# Binding a bacterial DUF4926 domain-containing protein

How does a small helical protein cover a greasy patch bordered by acids? This site on a bacterial DUF4926 domain-containing protein mixes leucine and valine side chains, which favor burial, with carboxylates that need water or polar partners.

Target: MAAYRELDTVVLRHDIPAAGLKVGDLGAVVHVYAPEAVEVEFVTASGRTQALLTLPVGDVRPVRDNDLLAVRSTAPVQGAA

Starting 91-residue minibinder: SSEFAREIVSLARSSPSFAEALKNFMRRSRPLLKSLPEPFFLRIMRRFFERRGLSEEEIEYQARLFSRFLDMLRRDDDEVYEEVKRIVESQ

The two are predicted to dock like this:
Amino acid sequence: MAAYRELDTVVLRHDIPAAGLKVGDLGAVVHVYAPEAVEVEFVTASGRTQALLTLPVGDVRPVRDNDLLAVRSTAPVQGAA
Amino acid sequence: SSEFAREIVSLARSSPSFAEALKNFMRRSRPLLKSLPEPFFLRIMRRFFERRGLSEEEIEYQARLFSRFLDMLRRDDDEVYEEVKRIVESQ
């Protein structure tokens, strides 16, 4: 089981339309509510916070050494924060 | 340079939050540094310091020092990396 720590980079495993987020989006762990949840901040390339959410640990995974990091824009879509 | 590394060590000695930030970054983020833009890391680092109750003045100082650390790492300054790694791991 992955043990998350603050500042870990994580990958979203499910879309969260209300926050304008999709599977594959990157965030960083802000706080750990062990054993079941983490607070994650999703940040744009310019440093703007897209969302700050408390998620079940199953909704994220760690970044892997072999991940290709894709660019996705949050162009003006409803539900983006 | 060893003077900059000493400043980082000194801050890490006096600030557990900074030491923890360095440790986690060194362990998890070095390969990502060249793949992700600096503002991404800076936003996250500022959040980290905010949650630990640092004053705005402390946050600005620690984030600025961290930003300079990132710049040194991007220059492939292995001496700075190895010095900081050794010090953080000796904690």
């Amino acid at each position: 089981m992955a043990a998350y720590r603050e500042l870990d980079t994580v990958v979203l495993r499910h879309d969260i339309p209300a926050a304008g987020l999709k599977v594959g989006d990157l965030g960083a762990v802000v706080h750990v509510y062990a054993p079941e949840a983490v607070e994650v901040e999703f940040v744009t390339a310019s440093g703007r916070t897209q969302a700050l959410l408390t998620l079940p640990v199953g909704d994220v995974r760690p970044v892997r050494d072999n991940d290709l990091l894709a660019v996705r824009s949050t162009a003006p879509v409803q539900g983006a924060a | 340079s060893s003077e900059f590394a000493r400043e980082i060590v000194s801050l890490a000695r006096s600030s557990p939050s900074f030491a923890e930030a360095l440790k986690n970054f060194m362990r998890r983020s070095r390969p990502l540094l060249k793949s992700l833009p600096e503002p991404f890391f800076l936003r996250i680092m500022r959040r980290f310091f905010e949650r630990r109750g640092l004053s705005e003045e402390e946050i600005e100082y620690q984030a600025r020092l961290f930003s300079r650390f990132l710049d040194m790492l991007r220059r492939d300054d292995d001496e700075v990396y190895e010095e900081v790694k050794r010090i953080v791991e000796s904690q």

All structures and outcomes here are computed from models of the interface, not measured. Each design mutates the parent, the best binder so far. Mutated positions belong to the binder, and the residues they contact belong to the target.

## Design 1

What follows from L to V at position 36, P to I at 39, I to Y at 44 and F to H at 48? The originals touch target L26, S46, A28 and the E6/L7 pair, respectively.

Prediction: Binding is predicted to weaken greatly. No reliable complex emerges; reshaping four packing residues may spoil the fit.

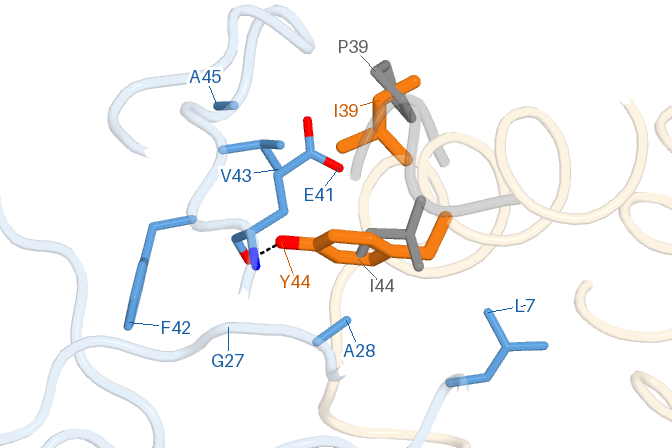
Binder I to Y at 44 and P to I at 39 near target A28 and A45, with old side chains gray, new ones orange and target residues blue. Throughout, dashed lines are the polar contacts of just the one model drawn; only those that persist from model to model count as bonds in the text.

## Design 2

F40 rests on target V43, while R47 covers V30 and pairs with E41. What about F to S at position 40 and R to F at 47?

Prediction: Much weaker binding is expected. S40 hydrogen-bonds to the T44 and A45 backbone, and F47 lies against V30, E41 and L52. These contacts probably cannot repay the lost bulk at 40 and salt bridge at 47.

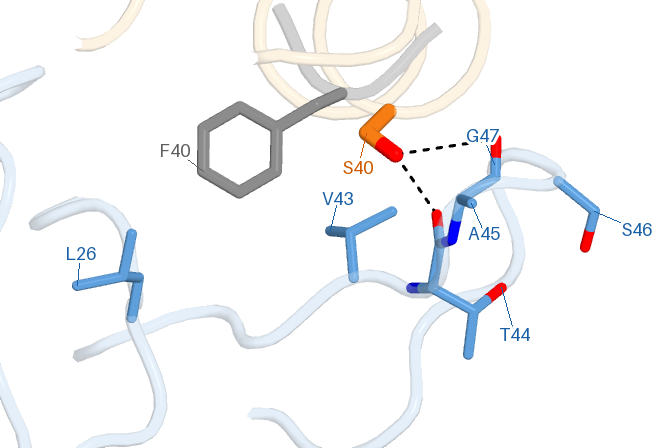
F to S at 40, beside target V43, T44 and A45.

## Design 3

R28, R43 and R51 form salt bridges with target D8, E41 and E39; F48 covers E6 and L7. What happens with R to M at position 28, R to Y at 43, F to W at 48 and R to M at 51?

Prediction: Modelled binding weakens sharply, with no dependable pose. Removing three positive charges opposite acids is a plausible cause.

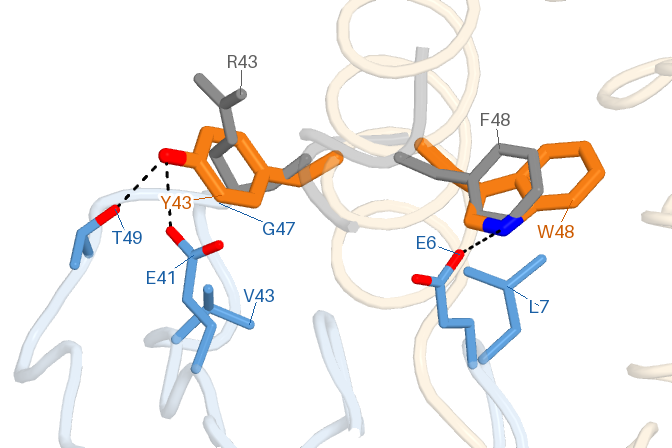
R to Y at 43 and F to W at 48, near target E41, E6 and L7.

## Design 4

Loop residue S29 grazes target L7 and T9, and R52 pairs with E6. How do S to P at position 29 and R to H at 52 fare?

Prediction: The pair is predicted to strengthen binding, and this design becomes the parent. P29 contacts D65, H52 hydrogen-bonds to E6, and binder R28 trades its D8 salt bridge for hydrogen bonds to T9 and the L7 backbone. Proline may steady the loop, though neither mutation is tested alone.

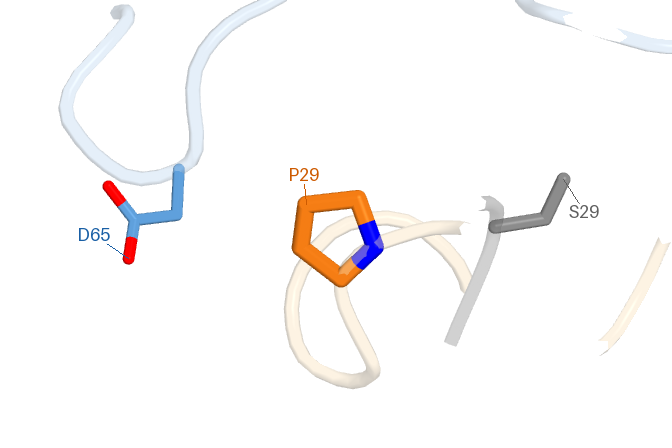
S to P at 29 by target D65, with the old binder laid onto the new pose.

## Design 5

L36 touches target L26 and L69, P39 meets S46, H52 bonds to E6, and R75 has no lasting contact. What about L to S at position 36, P to A at 39, H to R at 52 and R to E at 75?

Prediction: Computed binding is far weaker. A39 still meets S46 and R52 regains its salt bridge, but S36 leaves L26 and only brushes L69. Lost hydrophobic cover may contribute.

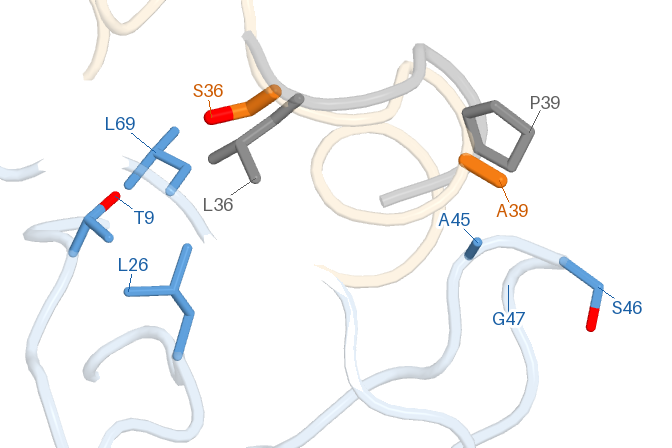
P to A at 39 and L to S at 36, near target S46, L26 and L69.

## Design 6

N24 bonds to the target's E6 backbone, L32 covers T9, V63 and L69, and R47 and R51 pair with E41 and E39. What comes of N to L at position 24, L to M at 32, R to H at 47 and R to K at 51?

Prediction: These mutations are predicted to weaken binding severely. M32 keeps the same neighbors, but L24 loses the backbone bond, H47 trades its salt bridge for a hydrogen bond, and K51 switches to E6. The disrupted polar network is a likely cost.

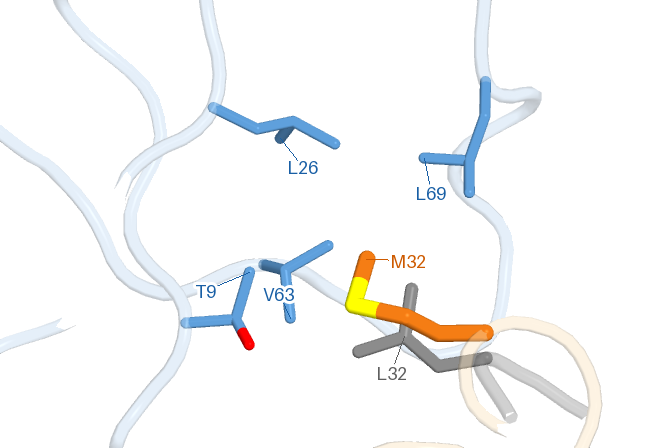
L to M at 32, among target T9, V63 and L69.

## Design 7

N24, P39, F40 and R47 contact target E6, S46, V43 and E41, respectively. What do N to R at position 24, P to N at 39, F to M at 40 and R to W at 47 do?

Prediction: Expected binding weakens drastically. With no credible pose, contacts cannot identify the cause.

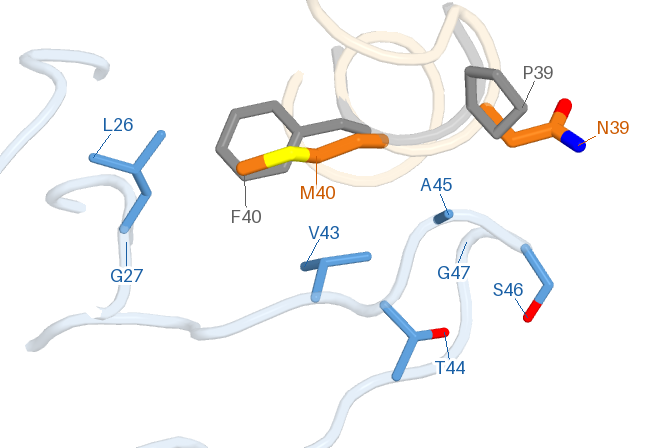
F to M at 40 and P to N at 39, near target V43 and S46.

## Design 8

R28 bonds to target L7 and T9, R43 and R51 pair with E41 and E39, and F48 covers E6 and L7. What about R to E at position 28, R to H at 43, F to Y at 48 and R to Y at 51?

Prediction: The model gives much weaker binding. Y48 keeps its packing and E28 sits near the like-charged D8. H43 and Y51 hydrogen-bond to E41 and E39, probably poor substitutes for salt bridges.

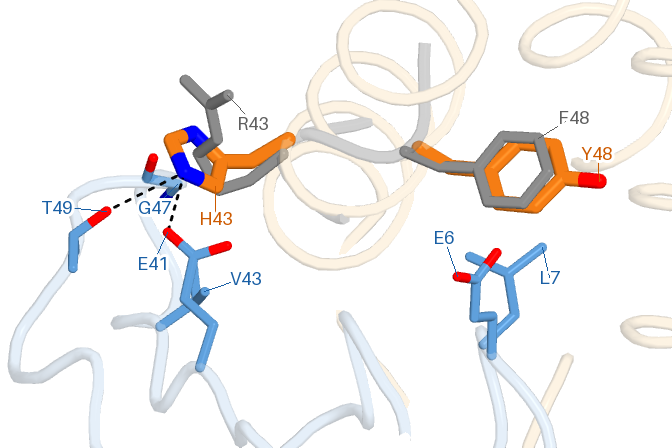
R to H at 43 and F to Y at 48, near target E41, E6 and L7.

## Design 9

A21 skims target L7, R28 bonds to L7 and T9, and R43 and R47 share E41. What follows A to V at position 21, R to Y at 28, R to Y at 43 and R to N at 47?

Prediction: A large weakening of binding is predicted, and the pose is uncertain. E41 loses both positive partners, which may be responsible.

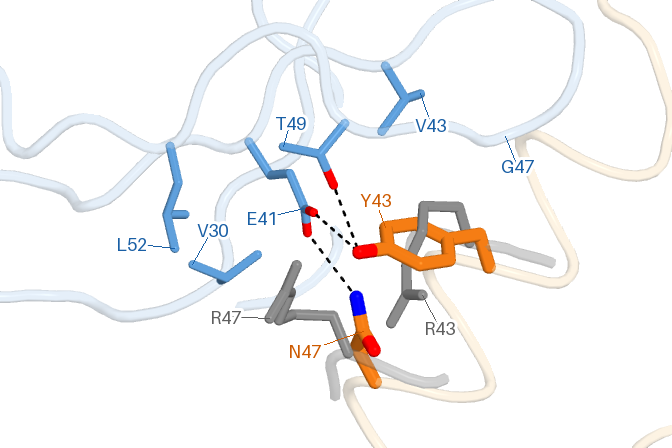
R to Y at 43 and R to N at 47, around target E41.

## Design 10

L32 covers target T9, V63 and L69, P37 meets A45, F40 meets V43, and I44 covers L7 and A28. How do L to R at position 32, P to E at 37, F to M at 40 and I to L at 44 fare?

Prediction: Binding is expected to be far weaker. No convincing complex forms, perhaps because charges replace nonpolar packing groups.

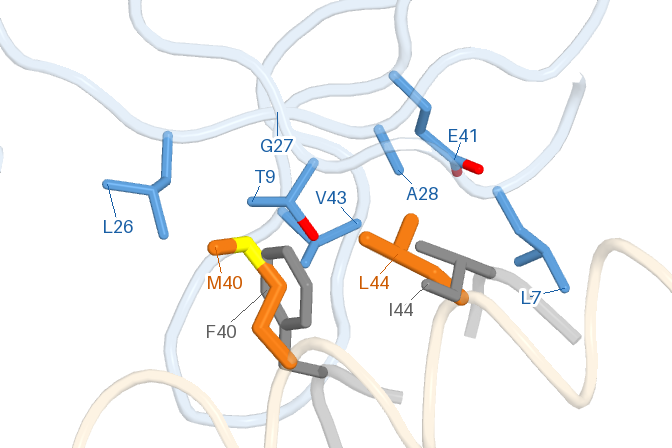
I to L at 44 and F to M at 40, near target L7, A28 and V43.

## Design 11

R27 pairs with target D8, R28 bonds to L7 and T9, and R43 and R47 pair with E41. What about R to F at position 27, R to M at 28, and R to H at both 43 and 47?

Prediction: Predicted binding weakens steeply. F27 loses steady contact and M28 merely grazes T9. Both histidines hydrogen-bond to E41 but, being mostly neutral, probably offset its charge poorly.

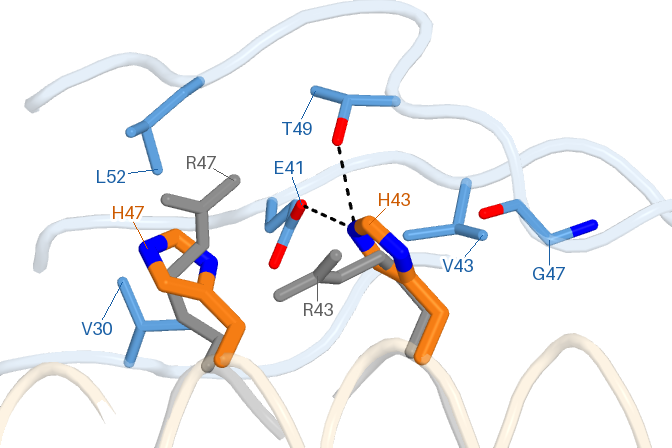
R to H at 43 and 47, around target E41.

## Design 12

F25 and P31 lack steady contacts, R28 bonds to target L7 and T9, and S35 brushes L69. What results from F to L at position 25, R to Q at 28, P to S at 31 and S to N at 35?

Prediction: Together they are predicted to strengthen binding, and all four carry into the new parent. L25 packs against L7, Q28 hydrogen-bonds to D8 and the T9 backbone, and S31 bonds to D65; N35 still only brushes L69. The added contacts plausibly share the credit.

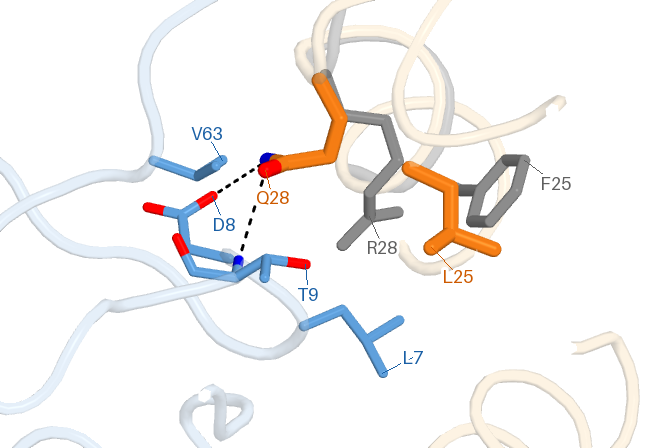
R to Q at 28 and F to L at 25, by target L7, D8 and T9.

## Design 13

F40 now covers target L26, G27 and V43, and M45 touches L7. What about F to W at position 40 and M to L at 45?

Prediction: Modelled binding is essentially unchanged, so the parent stays. W40 keeps the packing and bonds to the V43 backbone, while L45 largely withdraws from L7. A gain and a loss may cancel.

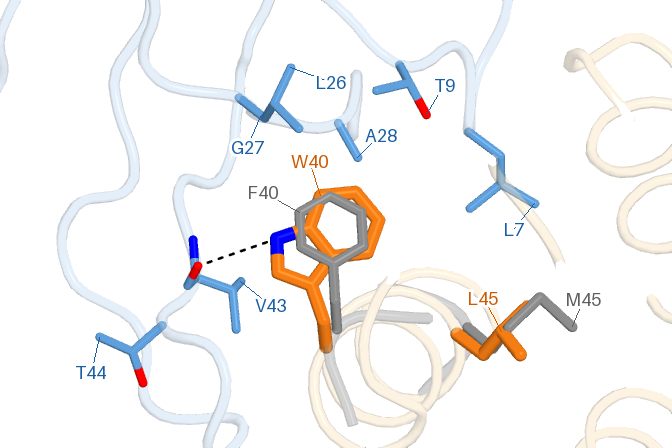
F to W at 40 and M to L at 45, near target L26, V43 and L7.

## Design 14

N24 bonds to the target's E6 backbone, I44 and M45 cover L7, and R51 touches V30 and pairs with E39. What comes of N to D at position 24, I to M at 44, M to Y at 45 and R to L at 51?

Prediction: Binding is computed to weaken greatly. M44 and Y45 still cover L7, but D24 loses the backbone bond and approaches D8, while L51 abandons E39. Poorer charge matching is a likely factor.

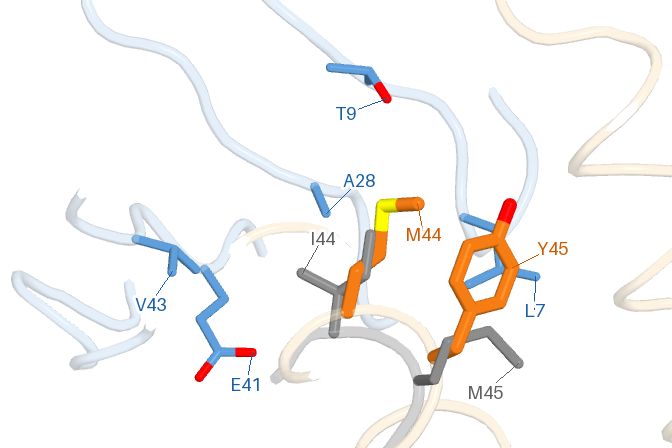
I to M at 44 and M to Y at 45, near target L7 and A28.

## Design 15

R43 and R47 pair with target E41, M45 touches L7, and H52 bonds to E6. What about R to N at position 43, M to L at 45, R to Y at 47 and H to K at 52?

Prediction: Far weaker binding is predicted. N43 bonds to G47 and T49, Y47 covers V30 and L52, and L45 grazes L7. K52 gains a salt bridge with E6, apparently too little to replace the two lost at E41.

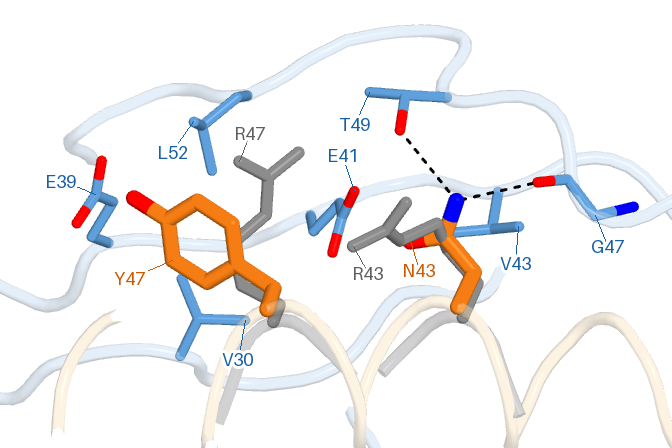
R to N at 43 and R to Y at 47, near target E41, T49 and V30.

## Design 16

P37 and P39 lie against target A45 and S46. How do P to F at position 37 and P to L at 39 fare?

Prediction: Expected binding weakens sharply, leaving no trustworthy pose. Larger side chains may crowd the target loop, or the prolines may shape the binder's turn.

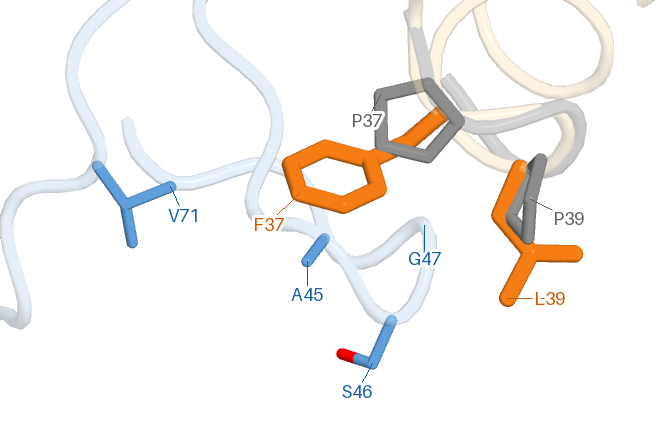
P to L at 39 and P to F at 37, by target A45 and S46.

## Design 17

R27 pairs with target D8 but lies near the positive R5; Q28 bonds to D8 and T9. What about R to Q at position 27 and Q to E at 28?

Prediction: Computed binding holds about level, and the parent stays. Q27 loses both the salt bridge and the repulsion, while E28 keeps the T9 backbone bond despite sitting near D8. This edge appears tolerant of charge changes.

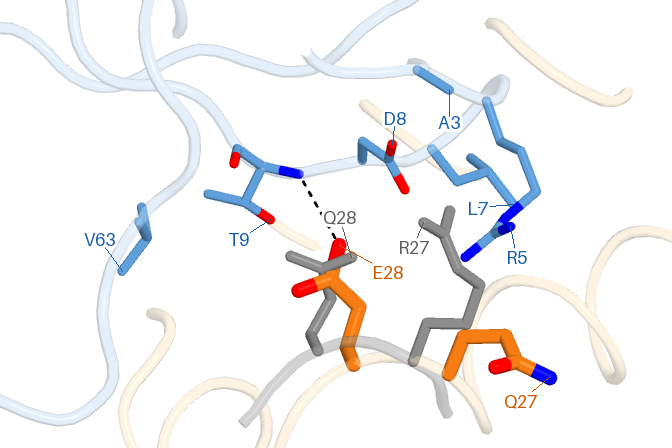
Q to E at 28 and R to Q at 27, near target R5, D8 and T9.

## What this target wants

Design 12, which includes the mutations of design 4, is best overall, with a confidently modelled interface and far stronger predicted binding than the start.

Final binder: SSEFAREIVSLARSSPSFAEALKNLMRQPRSLLKNLPEPFFLRIMRRFFERHGLSEEEIEYQARLFSRFLDMLRRDDDEVYEEVKRIVESQ

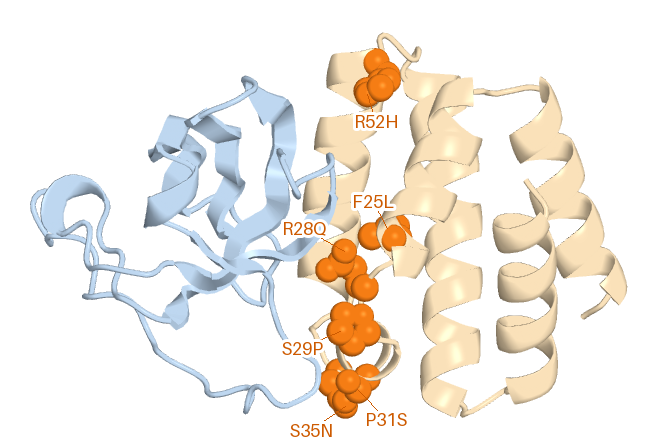
The final complex, target pale blue and binder pale orange, with side chains changed from the start as orange spheres.

The predictions favor nonpolar cover from binder L25, I44 and F48 over target L7, L32 over V63, L36 over L26, and an aromatic F or W at 40 over V43. They favor arginines at 43, 47 and 51 facing target E41 and E39, and compact prolines at 37 and 39 against A45 and S46. At the rim, binder N24, Q28, S31 and H52 supply hydrogen bonds to target E6, D8, T9 and D65, with P29 resting on D65.

The models disfavor replacing those three arginines, putting small polar or charged groups on the hydrophobic patch, and enlarging the prolines at 37 and 39. Because mutations always come in groups, each single-position preference remains an inference.